# Side chains at the interface of a minibinder and an HI0074 family protein

The target, a bacterial nucleotidyltransferase substrate binding protein of the HI0074 family: MVLQFMKKLDNFTNCLLVLANADFKLAETNDIYRTGIIGQFNLTFELAWKALQEIMKMHSVEGAVTGSPREILQLGYKVGFVNDSEVWLLMLKKRNTSVHIYNEDEVNEMIMLIRDSFIPAFVVLKDTLIKKLDEVESDWM

The starting binder, 79 residues long: SQDEDDIQILALLIRFIAKRQKKLAMLIAELESGKDSEEGAEKLIEQIEEVIEFIEELIEDAIDRLARIAARREARAAQ

The two are predicted to dock like this:
Amino acid sequence: MVLQFMKKLDNFTNCLLVLANADFKLAETNDIYRTGIIGQFNLTFELAWKALQEIMKMHSVEGAVTGSPREILQLGYKVGFVNDSEVWLLMLKKRNTSVHIYNEDEVNEMIMLIRDSFIPAFVVLKDTLIKKLDEVESDWM
Amino acid sequence: SQDEDDIQILALLIRFIAKRQKKLAMLIAELESGKDSEEGAEKLIEQIEEVIEFIEELIEDAIDRLARIAARREARAAQ
Repeated sequence: MVLQFMKKLDNFTNCLLVLANADFKLAETNDIYRTGIIGQFNLTFELAWKALQEIMKMHSVEGAVTGSPREILQLGYKVGFVNDSEVWLLMLKKRNTSVHIYNEDEVNEMIMLIRDSFIPAFVVLKDTLIKKLDEVESDWM
Repeated sequence: SQDEDDIQILALLIRFIAKRQKKLAMLIAELESGKDSEEGAEKLIEQIEEVIEFIEELIEDAIDRLARIAARREARAAQ
């Protein structure tokens, strides 16, 4: 369980690093590059909520074993593992609609949200996951 | 930073290894007591083997994280 979580944390952290180091100046003028940033965000978000689910399972949080991304995020907020539920639910909404982005205004809004709101929230979650790993009291296997 | 994250996890891994080593010592002491049935002794041996394997996996993860830290530090020094 611990080693499985550490793999999920590493995958999440590595994808977050790629996203956080994106050239947002290049994104202003390069359509394919913006699409790449959105794709990297979608992958990072998937890894984030799955890592959150795994750490909640390790803490024996009731209801963590199964659930949709929305249910896992809401549970994480309820138990104090997720700080800003509005940002995370907005991420989910944007991930769910990203395949339907057809105009430049929507793309530019998404890129600004990723840079200014979503990446900081991912960083906070990463720090929380490491802290919650330190707090696990059950037998480690 | 990635180095800071890996150092935090290394500290956790060291504590986890120490806990498993204490468990291992307790299982070995019980086996050495000679008070268990033959079936009980066989189960203790299986538990000891499982704890040893888990410790080895934790040590492998710790070594990998040290190597990643070293590689990143060498890359930065080369810039």

The site is mostly helical and joins two stretches of the target. One presents Val2, Leu3, Met6, Asp10 and Leu17. The other runs from Lys126 through Ile130, Leu133 and Asp134 to Trp140, which lies in a loop. Binder helix 1 reaches both stretches, while helix 2 lies mainly against the first.

All structures here are computed, and every gain, loss or neutral effect is an estimate rather than a measurement. Each mutant is made from the baseline, the best design so far, and compared with it.

## The acidic side chains and the target's tail

Binding with p.Arg65Met is predicted to worsen sharply. In the baseline, Arg65 of binder helix 2 forms a salt bridge with target Asp10. Methionine is long and flexible but has no charge to offer a carboxylate. The mutant cannot be placed reliably on the target, which suggests that the bridge helps position the binder. Arg65 stays.

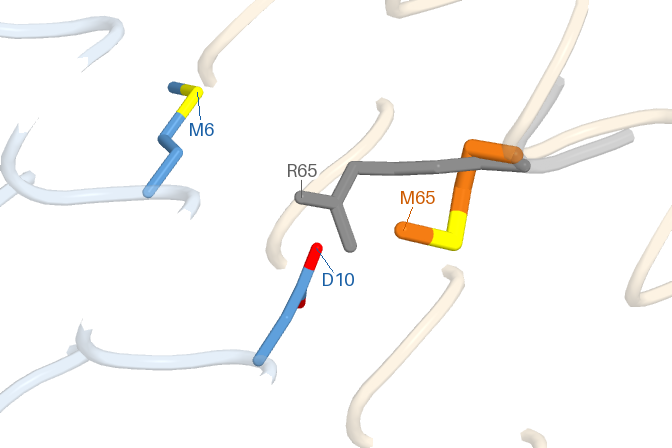
The p.Arg65Met mutant laid onto the earlier pose near target Met6 and Asp10, with the old side chain gray, the new one orange and target residues blue. These views use one predicted model apiece and draw its polar contacts as dashes; a bond that most other predictions lack is treated as absent in the text.

The substitution p.Arg20Met in binder helix 1 is expected to raise affinity for the target. Arginine only grazes target Asp139 and Trp140, whereas methionine settles against target Met141. Binder Lys23 also gains a salt bridge with target Asp139. Either the nonpolar contact or the new charge pair could contribute. This mutant becomes the baseline.

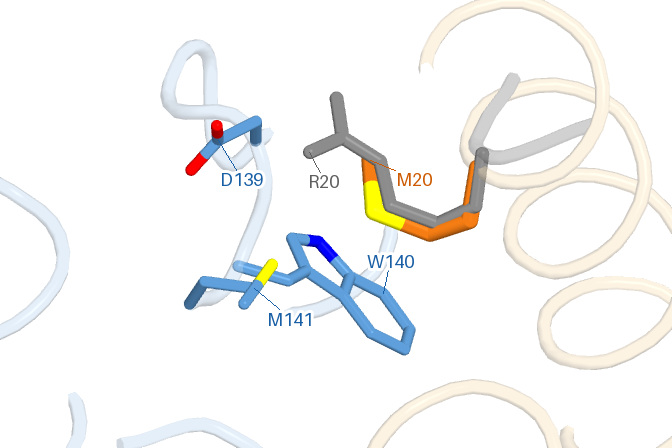
The p.Arg20Met substitution beside target Asp139, Trp140 and Met141.

Consider p.Gln8Pro together with p.Glu50Asp. The pair is predicted to hurt binding. In helix 1, proline gives up most of glutamine's contact with target Ile130, although binder Ile9 now meets target Leu9. In helix 2, either acid at position 50 only brushes target Met141. Proline lacks the backbone NH that a helix uses for hydrogen bonding, making it the likelier cause, but the effects are not separated. Neither is kept.

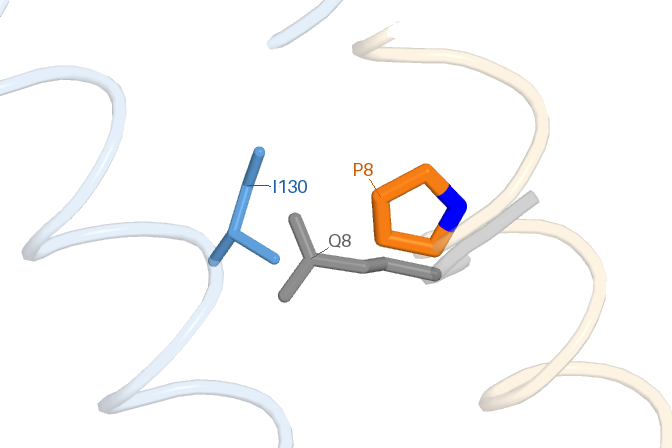
The p.Gln8Pro substitution beside target Ile130.

Judged against the baseline, p.Arg15Leu confers diminished predicted binding. Arg15 of binder helix 1 pairs with target Asp134, while the shorter, uncharged leucine finds no lasting partner. The bridge from binder Lys23 to target Asp139 also disappears. This acidic surface appears to call for a positive charge, and Arg15 remains.

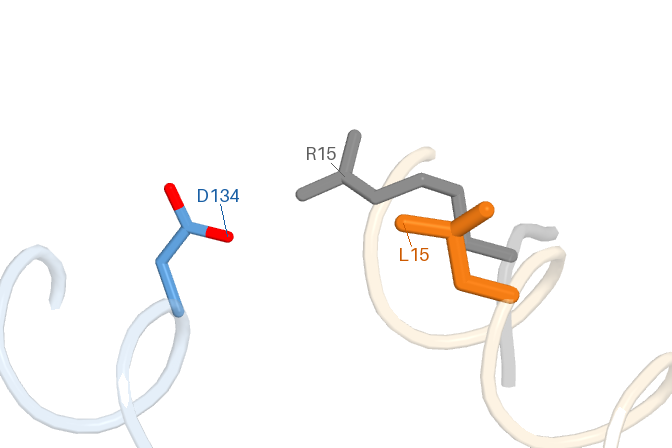
The p.Arg15Leu substitution near target Asp134.

Predicted binding with p.Lys19Arg holds about level. Lys19, a turn further along binder helix 1, has no persistent target contact, and arginine only skims target Val136 and Trp140. With the charge conserved and little contact at stake, a neutral result is reasonable. The baseline keeps lysine.

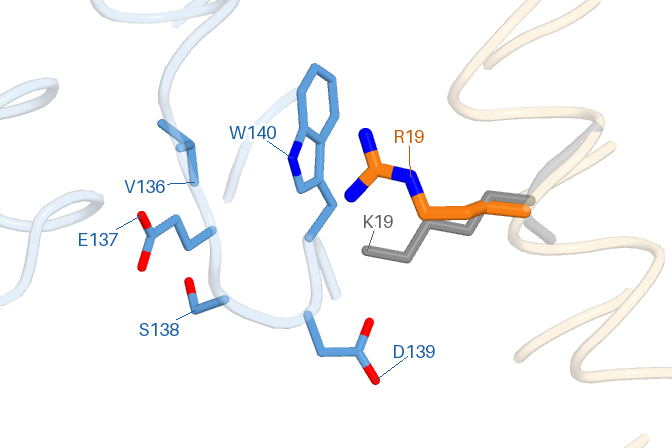
The p.Lys19Arg substitution near target Val136 through Trp140.

## The facing helices

Together, p.Asp5Gln and p.Glu57Met are expected to lower affinity for the target. Asp5 of binder helix 1 bridges to target Lys126, though it also lies near the like-charged target Asp127. Glutamine gives up both interactions, hydrogen-bonds to target Thr13 and still touches target Ile130. In helix 2, position 57 rests against target Leu3 with either side chain.

Elsewhere, binder Gln2 gains a hydrogen bond to target Asn14, binder Ile9 meets target Met6, and binder Asp61 no longer crowds target Asp10. The lost salt bridge may outweigh these gains, but neither substitution is tested alone. Both are dropped.

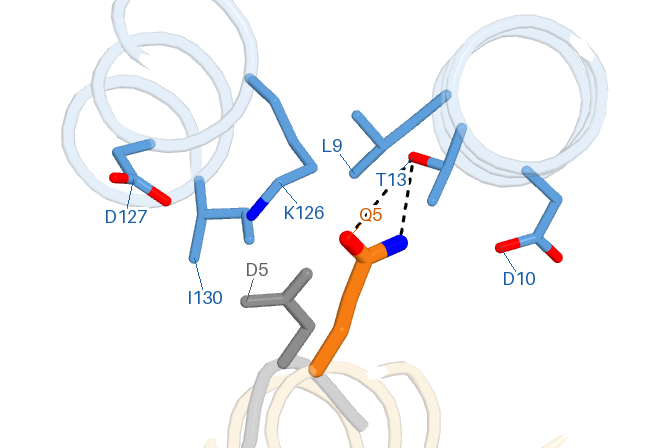
The p.Asp5Gln substitution among target Thr13, Lys126, Asp127 and Ile130.

Take p.Leu12Ile, in binder helix 1. It is predicted to help binding. Both isomers lie against target Leu133 and Asp134, and binder Leu58 actually loses its contact with target Leu3. Isoleucine branches closer to the backbone and may fit this surface better, but the contacts do not explain the gain. Ile12 enters the baseline.

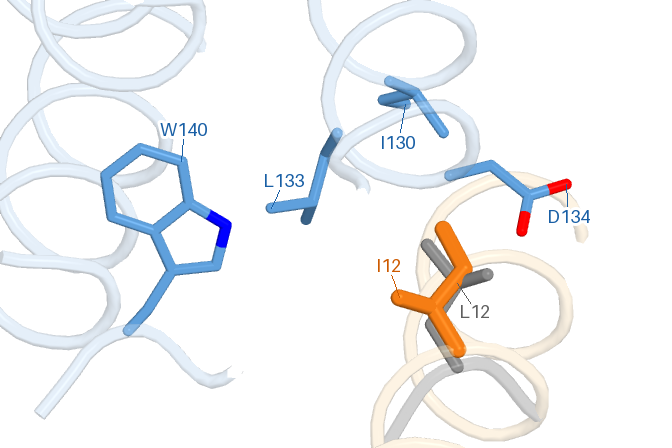
The p.Leu12Ile substitution beside target Ile130, Leu133, Asp134 and Trp140.

Relative to that baseline, p.Asp61Asn confers improved predicted binding. Asp61 of binder helix 2 puts a negative charge near target Asp10. Asparagine has nearly the same shape without the charge, and it rests against target Met6. Relief of repulsion is the likely benefit, even though binder Met20 and Lys23 lose their interactions with target Asp139. Asn61 is carried forward.

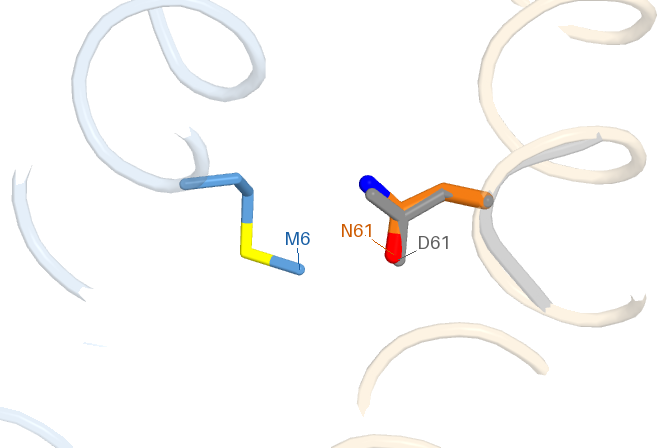
The p.Asp61Asn substitution beside target Met6.

Binding with p.Lys19Pro and p.Phe54Tyr is predicted to worsen. Binder position 19 now touches target Ser138, as either lysine or proline. In helix 2, tyrosine keeps phenylalanine's contacts with target Leu3 and Trp140 but trades target Met141 for Val2. Binder Leu13 also leaves target Met6. Proline could distort helix 1, or the hydroxyl could sit poorly among nonpolar groups. The cause is unresolved, and both are set aside.

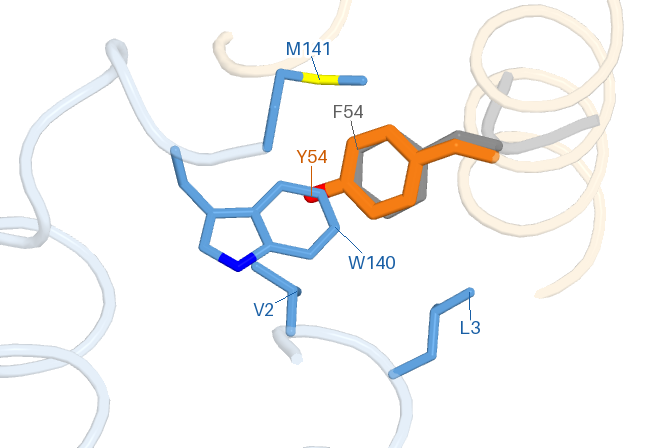
The p.Phe54Tyr substitution among target Val2, Leu3, Trp140 and Met141.

## The contact face of helix 1

In the binder, p.Arg15Pro is expected to lower affinity. Arg15 by now holds target Asp134 through both a salt bridge and a hydrogen bond to its backbone, and proline supplies neither. Binder Phe16 loses target Val2 and Leu133, although binder Ile12 reaches target Trp140 and binder Lys23 again pairs with target Asp139. As with leucine, the missing charge probably matters, perhaps compounded by helix strain. Arginine stays.

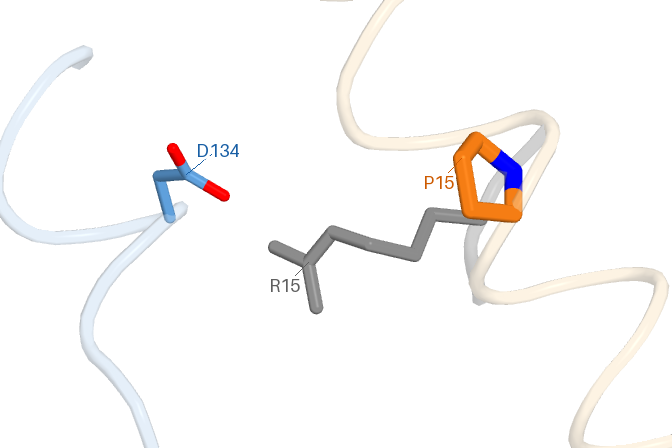
The p.Arg15Pro substitution near target Asp134.

Consider p.Gln8Arg. It is predicted to hurt binding. Arginine preserves glutamine's contact with target Ile130 and adds a salt bridge to target Asp127, so the contacts alone do not account for the decline. An exposed charge pair may barely repay the cost of displacing water and restraining a flexible side chain. Gln8 is retained.

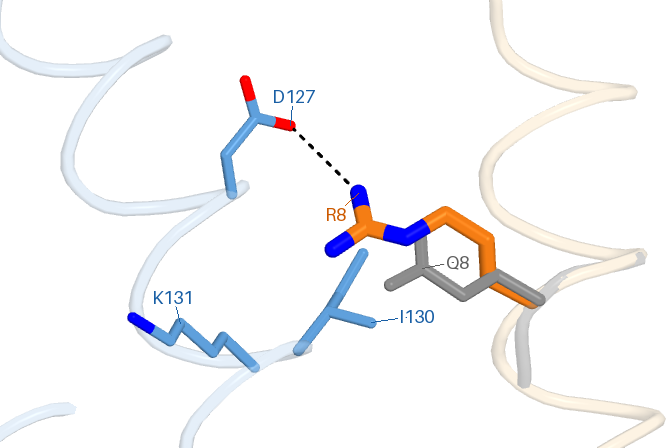
The p.Gln8Arg substitution near target Asp127, Ile130 and Lys131.

Compared with the baseline, p.Leu13Tyr confers weaker predicted binding. Leucine and tyrosine both lie against target Met6, so the larger side chain brings no new partner. Its hydroxyl may be a poor match for this nonpolar patch, though the contacts do not settle the matter. Leu13 remains.

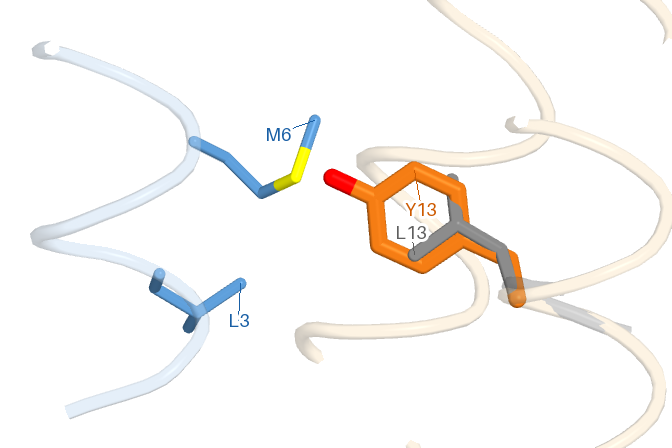
The p.Leu13Tyr substitution beside target Leu3 and Met6.

Binding with p.Leu13Phe and p.Met20Asn is predicted to improve. Phenylalanine keeps target Met6 and extends to target Val2. Asparagine gives up methionine's packing against target Trp140 and Met141, retaining only a glancing contact with the tryptophan. Meanwhile binder Ile12 and Arg15 both reach target Glu137, the arginine through a salt bridge, and binder Phe16 leaves target Val2 and Leu133.

A ring without a hydroxyl may suit position 13, and a smaller residue at 20 may let the helix settle differently. Neither can be credited alone, and both enter the baseline.

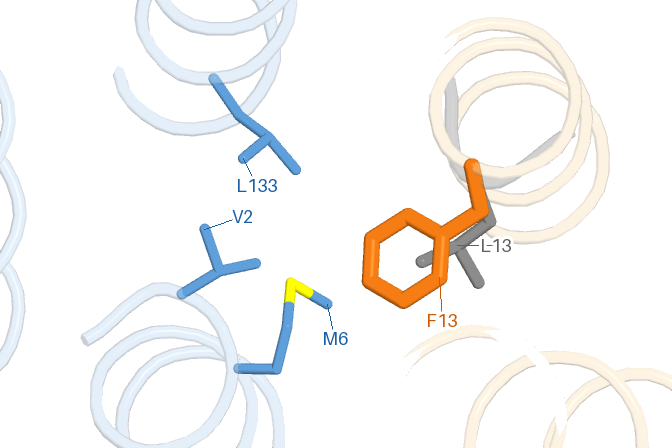
The p.Leu13Phe substitution among target Val2, Met6 and Leu133.

The substitution p.Ile9Met is expected to lower affinity greatly. Binder Ile9 sits between target Met6 and Ile130, and methionine additionally reaches target Leu9 and Leu133. Its neighbors shift as well. Binder Ile12 loses target Glu137, Phe13 loses target Val2, and Phe16 trades target Val136 for Val2 and Leu133, while Arg15 gains a hydrogen bond to the backbone of target Asp134. The longer side chain plausibly disturbs the fit of the helix, despite touching more of the target. Ile9 stays.

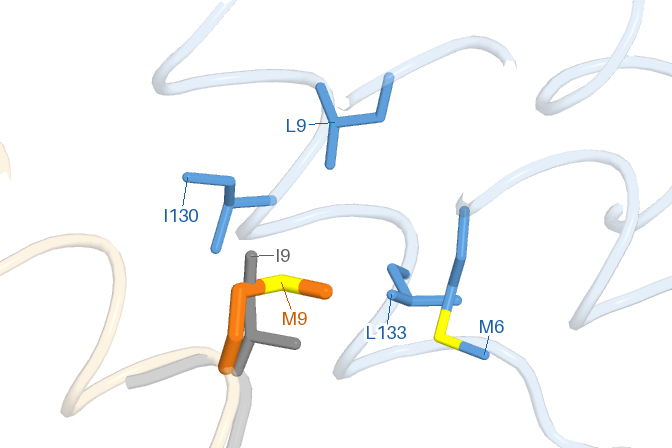
The p.Ile9Met substitution among target Met6, Leu9, Ile130 and Leu133.

## Around target Asp127 to Trp140 and the adjoining nonpolar patch

Now take p.Arg15Leu with p.Lys19Leu. The combination is predicted to hurt binding severely. In this baseline, binder Arg15 bridges to target Asp134 and Glu137. Binder Lys19 also pairs with target Glu137, hydrogen-bonds to the backbone of target Glu137 and Ser138, and lies against target Trp140. Leucines can make none of these polar interactions, and the model finds no dependable placement for the mutant. The basic pair appears to act as an anchor, though the share of each is unknown. Both basic residues are kept.

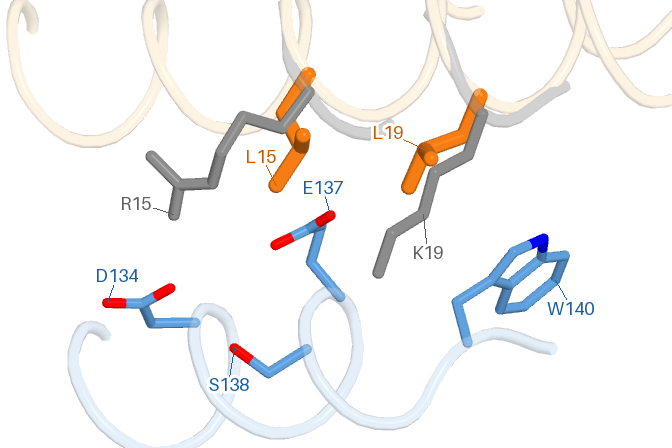
The p.Arg15Leu and p.Lys19Leu mutant laid onto the earlier pose near target Asp134, Glu137, Ser138 and Trp140.

Judged against the present baseline, p.Lys19Arg confers diminished predicted binding. Arginine loses lysine's polar network and only brushes target Val136. Binder Ile12 and Arg15 also lose target Glu137, while binder Phe16 gains target Leu133. The same substitution is neutral in the earlier design, where lysine has no stable partner. Once lysine's compact amino group is engaged, the broader guanidinium seems unable to replace it. Lys19 remains.

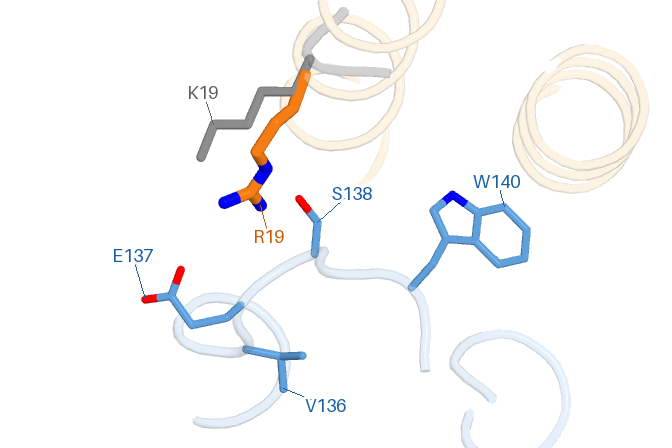
The p.Lys19Arg substitution near target Val136, Glu137, Ser138 and Trp140.

Binding with p.Phe13Trp is predicted to worsen. Tryptophan keeps phenylalanine's contacts with target Val2 and Met6 and adds target Leu133, while binder Phe16 shifts from target Val136 to Val2. The double ring may be too bulky to fit without displacing its neighbor. Like tyrosine, it also brings a polar group to a nonpolar patch. Phe13 is retained.

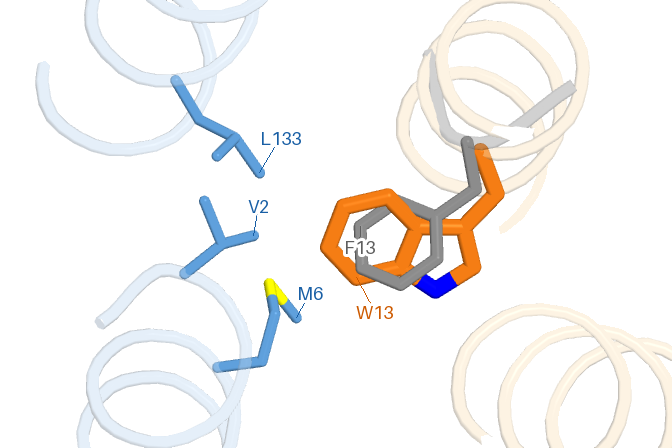
The p.Phe13Trp substitution among target Val2, Met6 and Leu133.

In the binder, p.Arg15Glu is expected to lower affinity markedly. The salt bridges to target Asp134 and Glu137 give way to a negative charge close to that aspartate. Binder Ile12 and Phe16 lose target Glu137, and Phe16 also trades target Val136 for Leu133. New contacts from binder Lys19 to target Ser138 and from binder Phe54 to target Met141 do not compensate. Leucine and proline remove an attraction here, and glutamate probably adds repulsion as well. Arg15 stays.

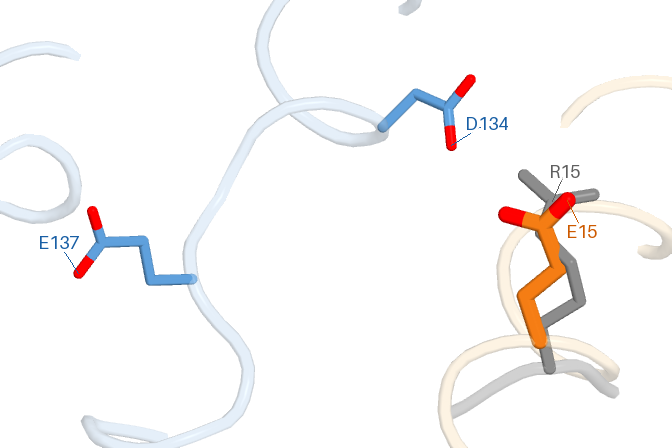
The p.Arg15Glu substitution near target Asp134 and Glu137.

Consider p.Gln8Arg on this baseline. It leaves predicted binding about unchanged. Arginine again keeps the contact with target Ile130 and bridges to target Asp127, and binder Phe16 gains target Val2. In neither background does the added bridge bring a net benefit, and the contacts do not show why the two outcomes differ. The baseline keeps Gln8.

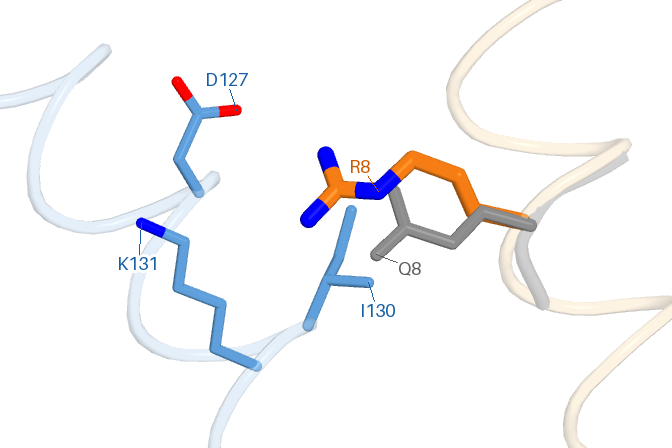
The p.Gln8Arg substitution beside target Asp127, Ile130 and Lys131.

## The complete interface

The best design overall has this sequence: SQDEDDIQILAIFIRFIAKNQKKLAMLIAELESGKDSEEGAEKLIEQIEEVIEFIEELIENAIDRLARIAARREARAAQ

It differs from the start by p.Leu12Ile, p.Leu13Phe, p.Arg20Asn (by way of methionine) and p.Asp61Asn. Its predicted binding is far better than that of the starting binder, and its interface is modelled with confidence.

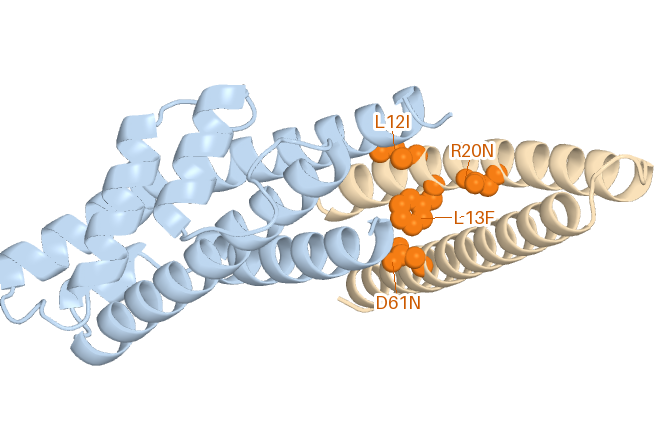
The whole final complex, with the target pale blue, the binder pale orange and the side chains that differ from the start as orange spheres.

The predictions favor a closely fitted nonpolar center. Binder Ile9 spans target Met6 and Ile130, Ile12 meets target Leu133, and Phe13 covers target Val2 and Met6. Binder Phe16 and Phe54 both lie against target Trp140. Shape appears to matter more than reach, since methionine at 9 and tryptophan at 13 touch more of the target yet fare worse.

Around this center, the predictions favor complementary charges. Binder Arg15 faces target Asp134 and Glu137, and position 19 prefers lysine once it engages target Glu137 and the nearby backbone. Target Asp10 is best served by binder Arg65, with neutral asparagine at 61. Binder Arg68 also bridges to target Asp10, and binder Asp5 to target Lys126, though neither is tested alone.

The models argue against acids at binder positions 15 and 61, nonpolar replacements for the anchoring basic residues, and tyrosine or tryptophan at 13. Every mutant with proline in helix 1 also fares worse, and an extra salt bridge from position 8 brings no predicted gain.